The target is a STAS/SEC14 domain-containing protein from Balneolaceae.

Target sequence: MIEVNAHTNDDILAIKASGKLSKEDLDDLEPALNKFATASDDPHLIMILEDFGGWQDTAAFWKDLQLDAEYIGYFDRIAVVGDKKWQEWGTKLVDPITKEEMQFFPIDQAESAWEWLKQNHN

Starting minibinder sequence: RRRRRRRLRRELRLAALDALRRRMAPALASIFAAAVRIVAAALSDDDDDDDDDDDDDEDDVINPAFFFIKAYILRIIFREARRLFRRLERRRQ

Structure prediction before any mutation:
Amino acid sequence: MIEVNAHTNDDILAIKASGKLSKEDLDDLEPALNKFATASDDPHLIMILEDFGGWQDTAAFWKDLQLDAEYIGYFDRIAVVGDKKWQEWGTKLVDPITKEEMQFFPIDQAESAWEWLKQNHN
Amino acid sequence: RRRRRRRLRRELRLAALDALRRRMAPALASIFAAAVRIVAAALSDDDDDDDDDDDDDEDDVINPAFFFIKAYILRIIFREARRLFRRLERRRQ
Repeated sequence: MIEVNAHTNDDILAIKASGKLSKEDLDDLEPALNKFATASDDPHLIMILEDFGGWQDTAAFWKDLQLDAEYIGYFDRIAVVGDKKWQEWGTKLVDPITKEEMQFFPIDQAESAWEWLKQNHN
Repeated sequence: RRRRRRRLRRELRLAALDALRRRMAPALASIFAAAVRIVAAALSDDDDDDDDDDDDDEDDVINPAFFFIKAYILRIIFREARRLFRRLERRRQ
């Protein structure tokens, strides 16, 4: 399941991924990603992985990879909030193009992620 | 002016990603297929355990493996896009 909330006043897009993701979930996510990334001058992303169960099949995985490759570069800061240690190490491995401002936050520190994303507006 | 420079740099960054994605699409499919085989082989190579392993193996082994595969592919894409970004930036200067 994917839940999407746009916080336009803070230029933050919130995505919550839980359970196993389908290609349909990711296809439905894409219009919201595109709209937010192209409308905002300084967009930030928070990706919340709560009970994330992976991908239903290879089509879902491939779609997720496509979206990540297309849209990560639009965001100046990306917070990944998760409940597993391996999510932290995977987040660190990505190494974004122009900024290494992709940070992992444990799920019990989600408020720190929100505060970190809001600091950029000063 | 600072916002205009950010927009231009973002546009160059996105153009570099798009050009690279067009060149790397077949290679990405090959990398993904190879990674899926590595994970499948690791799961088949399980020893005889008496424990009550259920769907927990998927959450503890398969999901992390695919998460790392995605991150590694993105790392490769972004490193090559960074090289192209610098080339495009020099052409504009």

All structures and outcomes here are computed, not measured, and real binding may differ.

## Variant 1

In the binder's first helix, Arg10 grazes target Asp41 and Tyr74, while Arg13 hydrogen-bonds to the backbone of target Gly73. Is R10W+R13L likely to reinforce the interaction?

Prediction: No, it is likely undermined, and the starting design remains the reference. No reliable pose emerges. Leucine's side chain cannot make that hydrogen bond, which may contribute.

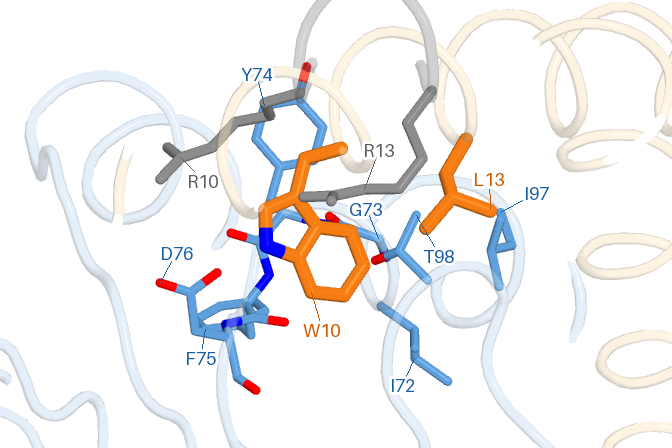
R10W+R13L laid onto the earlier pose near target Gly73 and Tyr74, with old side chains gray, new ones orange and target residues blue. Each close-up shows one of several predicted models, with close polar atoms joined by dashes; the discussion ignores those that don't recur across predictions.

## Variant 2

In the binder's second helix, Asp59 has no stable contact, while Arg82 pairs with target Asp95 and bonds to the Ile97 backbone. Does D59E+R82E lose or gain affinity?

Prediction: It gains modelled affinity and becomes the reference. Neither glutamate holds the target, but binder Arg6 gains a bond to the target's Asp41 backbone, and binder Leu17 meets target Trp62. The benefit may be indirect, since the local contacts do not explain it.

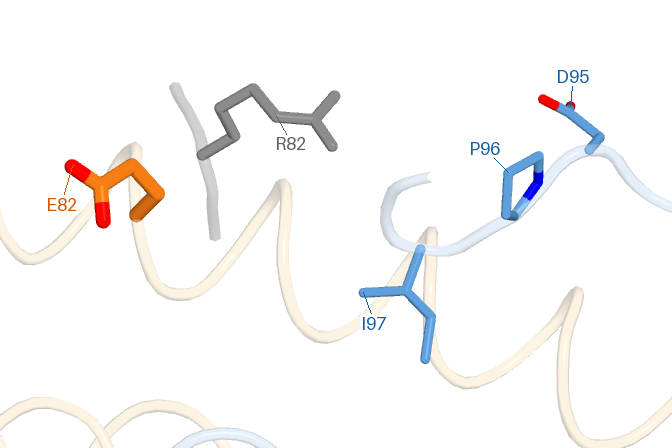
R82E beside target Asp95, Pro96 and Ile97.

## Variant 3

Binder Val61 rests against target Lys20; binder Ile62 shares a backbone hydrogen bond with target Trp55 and touches Asp57, Thr58 and Phe61. What is the expected effect of V61L+I62V?

Prediction: It is expected to diminish binding, so the reference stands. Leu61 moves to target Trp55 and Asp57, while Val62 lies against target Gly53 without the backbone bond. This stretch may have slipped into a poorer position.

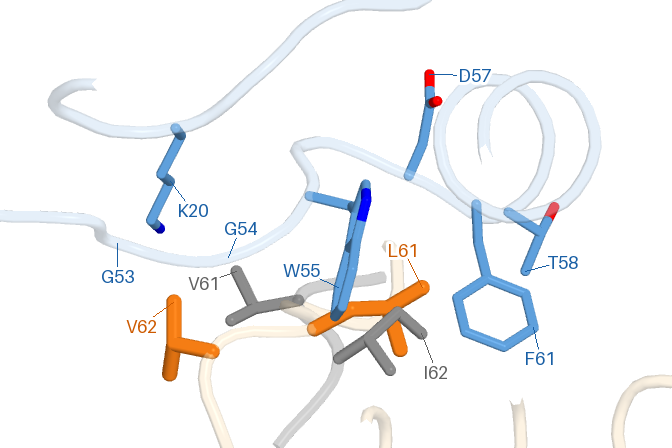
V61L+I62V near target Lys20, Gly53 and Trp55, with the old binder laid onto the new pose.

## Variant 4

Binder Leu28 contacts target Trp62, and binder Arg75 brushes target Asp95 through Ile97. Is L28P+R75Q likely to strengthen the interaction?

Prediction: No, it is likely left about as is, and neither mutation is kept. Pro28 loses its contact, while Gln75 bonds to the target's Leu93 backbone and touches Ile97. Loss and gain may cancel.

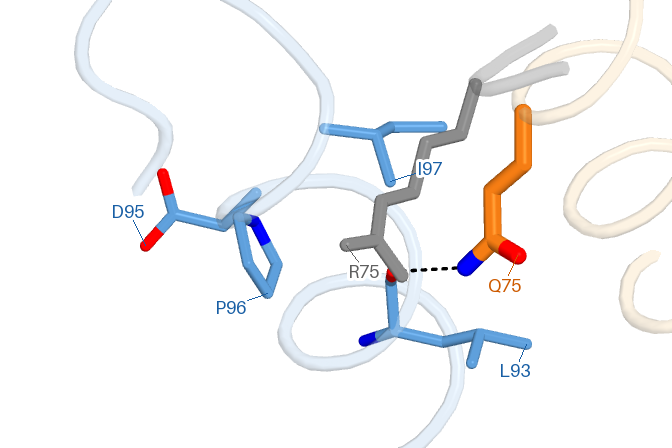
R75Q beside target Leu93 and Ile97.

## Variant 5

Binder Tyr72 has no lasting contact, and Arg75 still skims target Asp95 through Ile97. Does Y72H+R75Y raise or lower affinity?

Prediction: Computed affinity falls, and the reference is unchanged. His72 only grazes target Leu93, as Tyr75 does target Pro96 and Ile97. Neither ring seems to compensate for binder Leu28 parting from target Trp62.

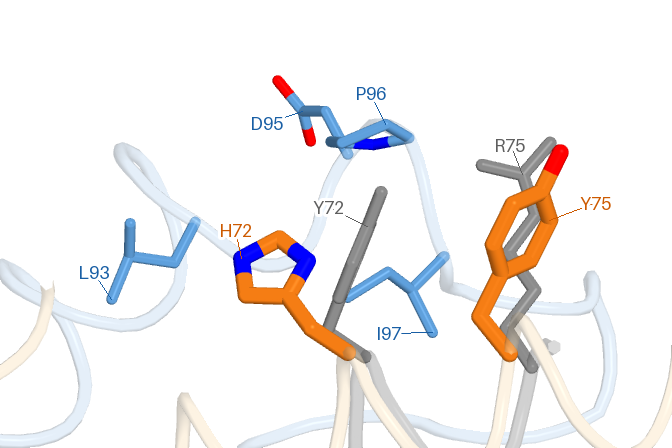
Y72H+R75Y near target Leu93, Pro96 and Ile97.

## Variant 6

Binder Arg6 engages target Asp41, Tyr74 and Asp76. Binder Lys70 lies along target Phe61 and Leu65, forming salt bridges with Asp64 and Asp68. How should R6N+K70H affect binding?

Prediction: It is expected to weaken binding and is dropped. The variant has no dependable pose. Shorter, mostly neutral histidine probably serves the two aspartates poorly, though Asn6 also gives up a charge.

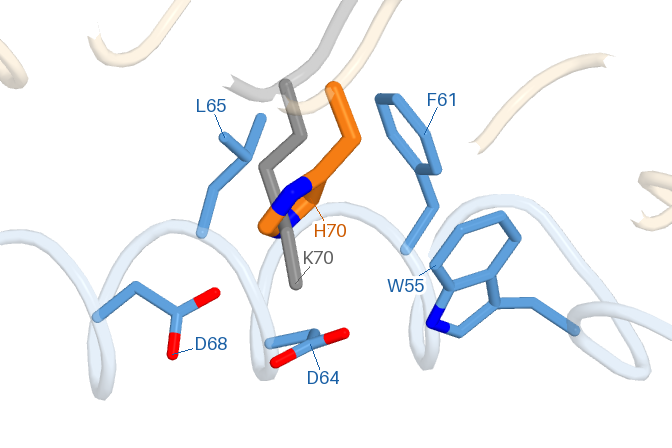
K70H beside target Phe61, Asp64 and Asp68.

## Variant 7

Binder Arg6 bonds to the target's Asp41 backbone, touches Tyr74 and pairs with Asp76; binder Phe67 meets target Trp86 and Phe104. Is R6K+F67S likely to reinforce the interaction?

Prediction: Yes, it is likely reinforced, making this the reference. Lys6 keeps target Asp41 and Tyr74, and Ser67 keeps target Trp86. Binder Glu58 now pairs with target Lys20, and binder Asn63 reaches target Gly53 and Trp86. Less bulk may let the second helix settle, though neither mutation is tested alone.

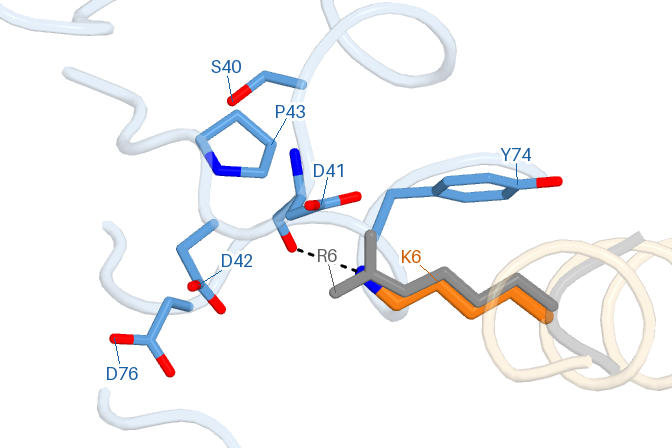
R6K near target Asp41, Tyr74 and Asp76.

## Variant 8

Binder Arg10 pairs with target Glu70 and touches Tyr74, while binder Leu17 nestles against target Trp62, Leu65 and Gln66. Does R10L+L17V gain or lose affinity?

Prediction: It loses modelled affinity and is set aside. Leu10 touches target Glu70 without the salt bridge, and Val17 scarcely reaches target Ala69. Valine may be too short for the patch that leucine covers.

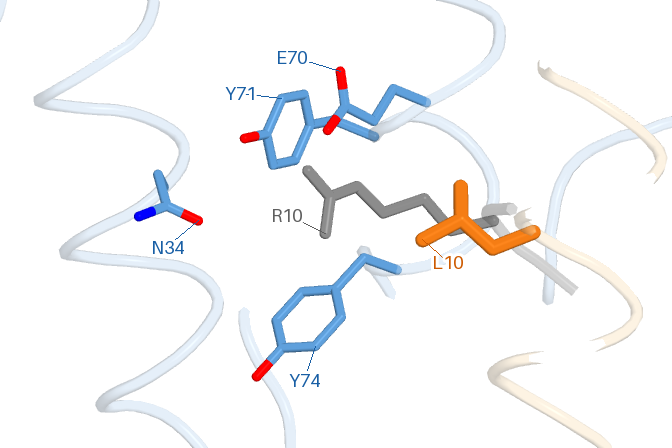
R10L beside target Glu70, Tyr71 and Tyr74.

## Variant 9

In the binder's second helix, Pro64 touches target Trp86, and Phe66 meets target Trp55 and Phe61. What effect is expected from P64L+F66A?

Prediction: It is expected to enhance binding, and both mutations join the reference. Leu64 spans target Trp86 and Trp89, while Ala66 retains both aromatic partners. Binder Asp56 and Glu59 pair with target Lys84 and Lys20, respectively. Wider hydrophobic coverage and two helix-friendly residues could both help.

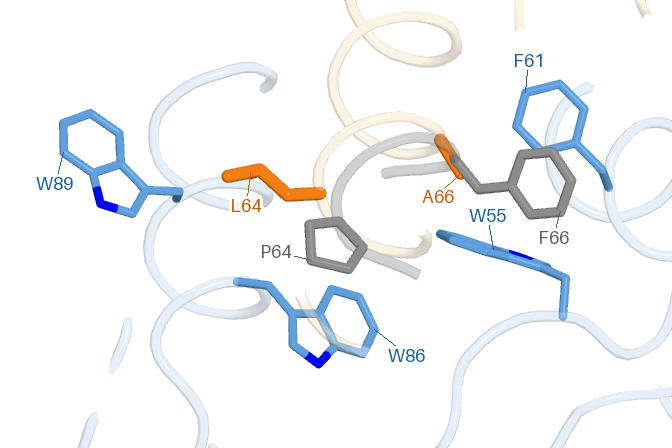
P64L+F66A among target Trp55, Phe61, Trp86 and Trp89.

## Variant 10

Binder Arg10 now touches target Glu70 and Tyr74 and hydrogen-bonds to Tyr71; Asp52, in the binder's loop, has no regular partner. Is R10A+D52A likely to tighten the interaction?

Prediction: No, it likely stays much the same, and the reference is retained. Ala10 touches only target Glu70, suggesting that arginine's extra contacts are dispensable here.

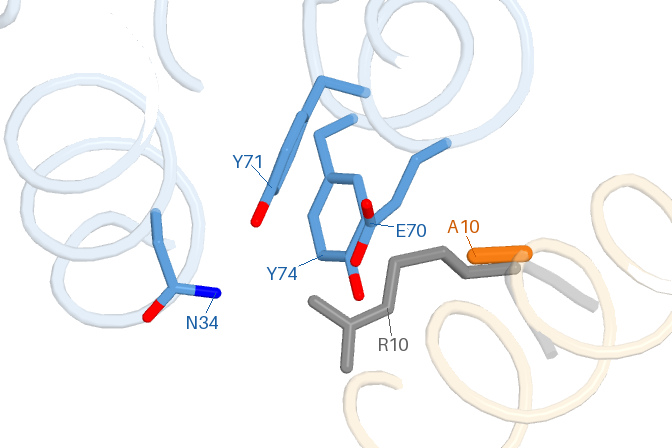
R10A near target Glu70, Tyr71 and Tyr74.

## Variant 11

Binder Arg21 leans on target Trp62, and binder Leu64 on target Trp86 and Trp89. Does affinity rise or fall with R21F+L64I?

Prediction: Computed affinity falls sharply, and the variant is discarded. Phe21 keeps target Trp62, but Ile64 loses target Trp89, and binder Arg9 approaches the like-charged target Lys99. Isoleucine's branching near the backbone may fit poorly, although Phe21 could share the blame.

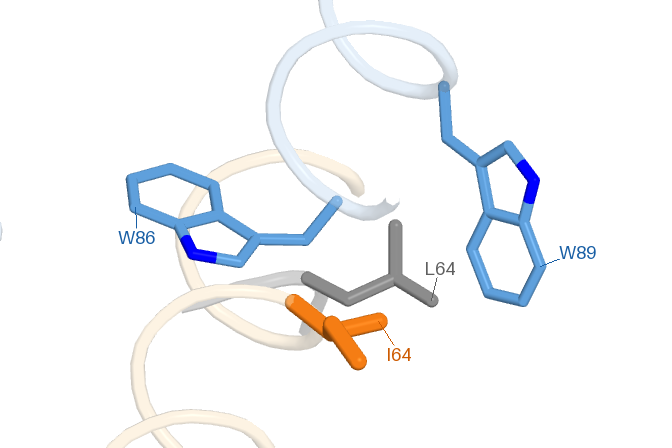
L64I beside target Trp86 and Trp89.

## Variant 12

Binder Arg3 pairs with target Asp41, and binder Arg13 hydrogen-bonds to the target backbone at Ala69 and Glu70. What should R3N+R13F do to binding?

Prediction: It is expected to diminish binding greatly, so the reference holds. Asn3 disengages, and Phe13 touches target Ala69 without hydrogen bonds. Binder Arg2, Lys6 and Arg10 also lose polar contacts, suggesting that the first helix loosens.

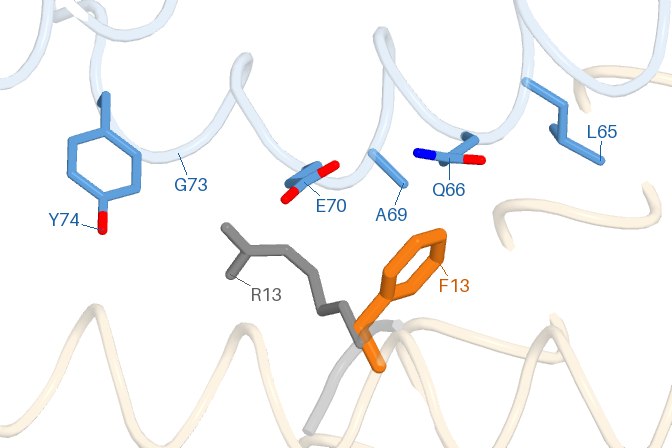
R13F near target Ala69, Glu70 and Gly73.

## Variant 13

Binder Arg13 holds those same backbone groups, while binder Lys70 touches target Phe61 and bridges Asp64 and Asp68. Is R13Y+K70P likely to reinforce the interaction?

Prediction: No, it is likely severely undermined, and neither mutation is kept. No trustworthy pose is found. Both positive charges disappear, and proline may also distort the second helix.

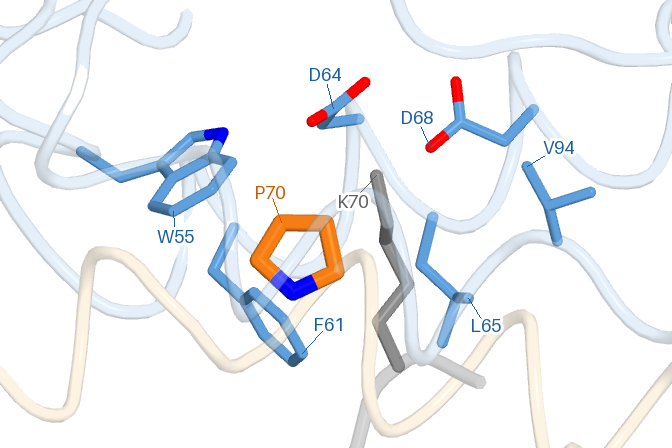
K70P beside target Phe61, Asp64 and Asp68.

## Variant 14

Binder Arg2 pairs with target Asp42, and binder Phe78 covers target Ile97 and Thr98. Does R2M+F78V lose or gain affinity?

Prediction: Neither; modelled affinity is similar, and the reference stays. Met2 has no stable partner and Val78 keeps only target Ile97. New contacts, including binder Arg13 with target Ile72, may compensate.

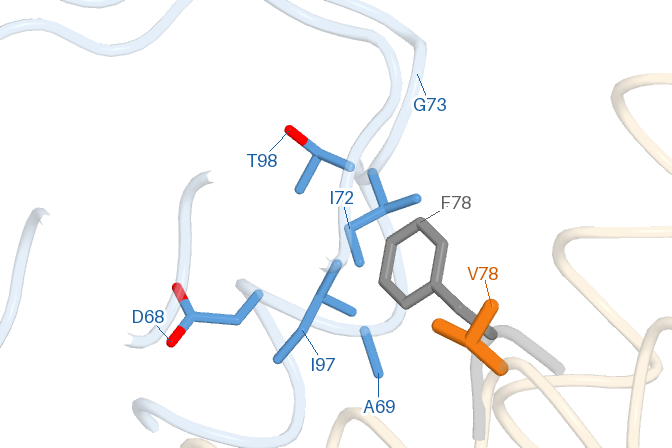
F78V near target Ile72, Ile97 and Thr98.

## Variant 15

Binder Arg2 still pairs with target Asp42; binder Asn63 bonds to the target's Gly53 backbone and touches Trp86. What is the expected effect of R2Q+N63H?

Prediction: It is expected to reduce binding and is not adopted. Gln2 loses the salt bridge, His63 keeps both partners, and binder Ala66 leaves target Phe61. Since the previous variant tolerates losing Arg2, the bulkier histidine is the likelier cause.

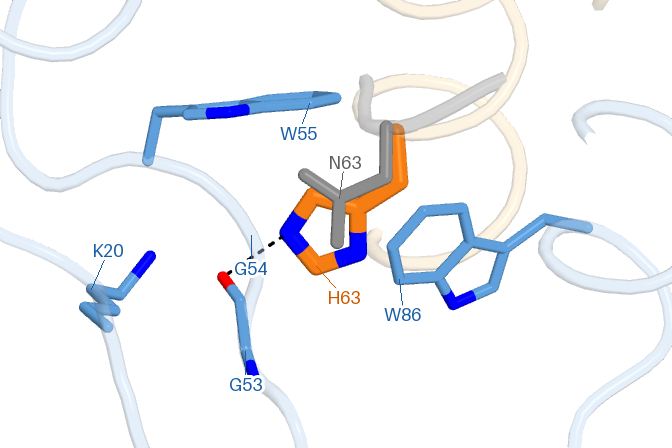
N63H beside target Gly53 and Trp86.

## Variant 16

Binder Phe68 sits against target Leu93, while binder Arg87 makes no persistent contact. Is F68I+R87A likely to strengthen the interaction?

Prediction: No, it is likely little changed, and the reference stands. Ile68 still meets target Leu93, so an aromatic ring seems unnecessary.

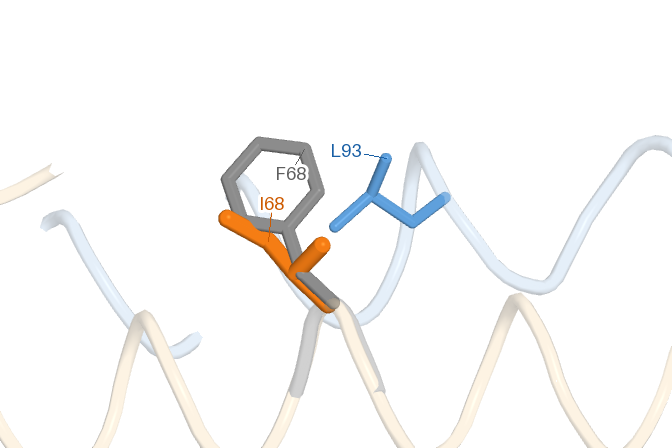
F68I beside target Leu93.

## What does this target want from a binder?

The best design is variant 9, carrying R6K+D59E+P64L+F66A+F67S+R82E. It is predicted to bind far better than the start, with a confidently modelled interface.

Final sequence: RRRRRKRLRRELRLAALDALRRRMAPALASIFAAAVRIVAAALSDDDDDDDDDDDDDEEDVINLAASFIKAYILRIIFREAERLFRRLERRRQ

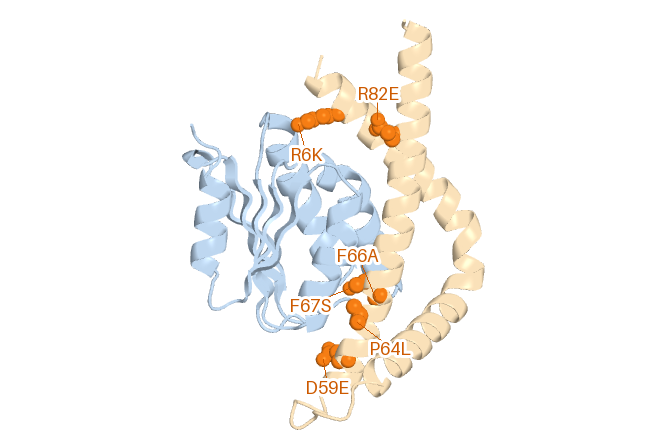
The final complex, with the target pale blue, the binder pale orange and side chains that differ from the start as orange spheres.

On the binder's first helix, the predictions favor positive side chains near target Asp41 and Asp42, arginine at 13 to bond with the target backbone, and leucine at 17 against target Trp62 and Leu65.

On the second helix, they favor acidic residues near target Lys20, a compact hydrogen-bond donor at 63, leucine at 64 across target Trp86 and Trp89, and lysine at 70 between target Asp64 and Asp68. Small residues suffice at 66 and 67. Hydrophobic residues at 68, 71, 73, 74 and 78 cover the surface around target Leu65, Leu93 and Ile97, with no apparent need for rings at 68 or 78.

The predictions argue against hydrophobic or aromatic replacements for binder Arg13, histidine or proline at 70, valine at 17, histidine at 63, isoleucine at 64, and the V61L+I62V and Y72H+R75Y combinations. Because every mutation arrives with a partner, each single-position preference remains an inference.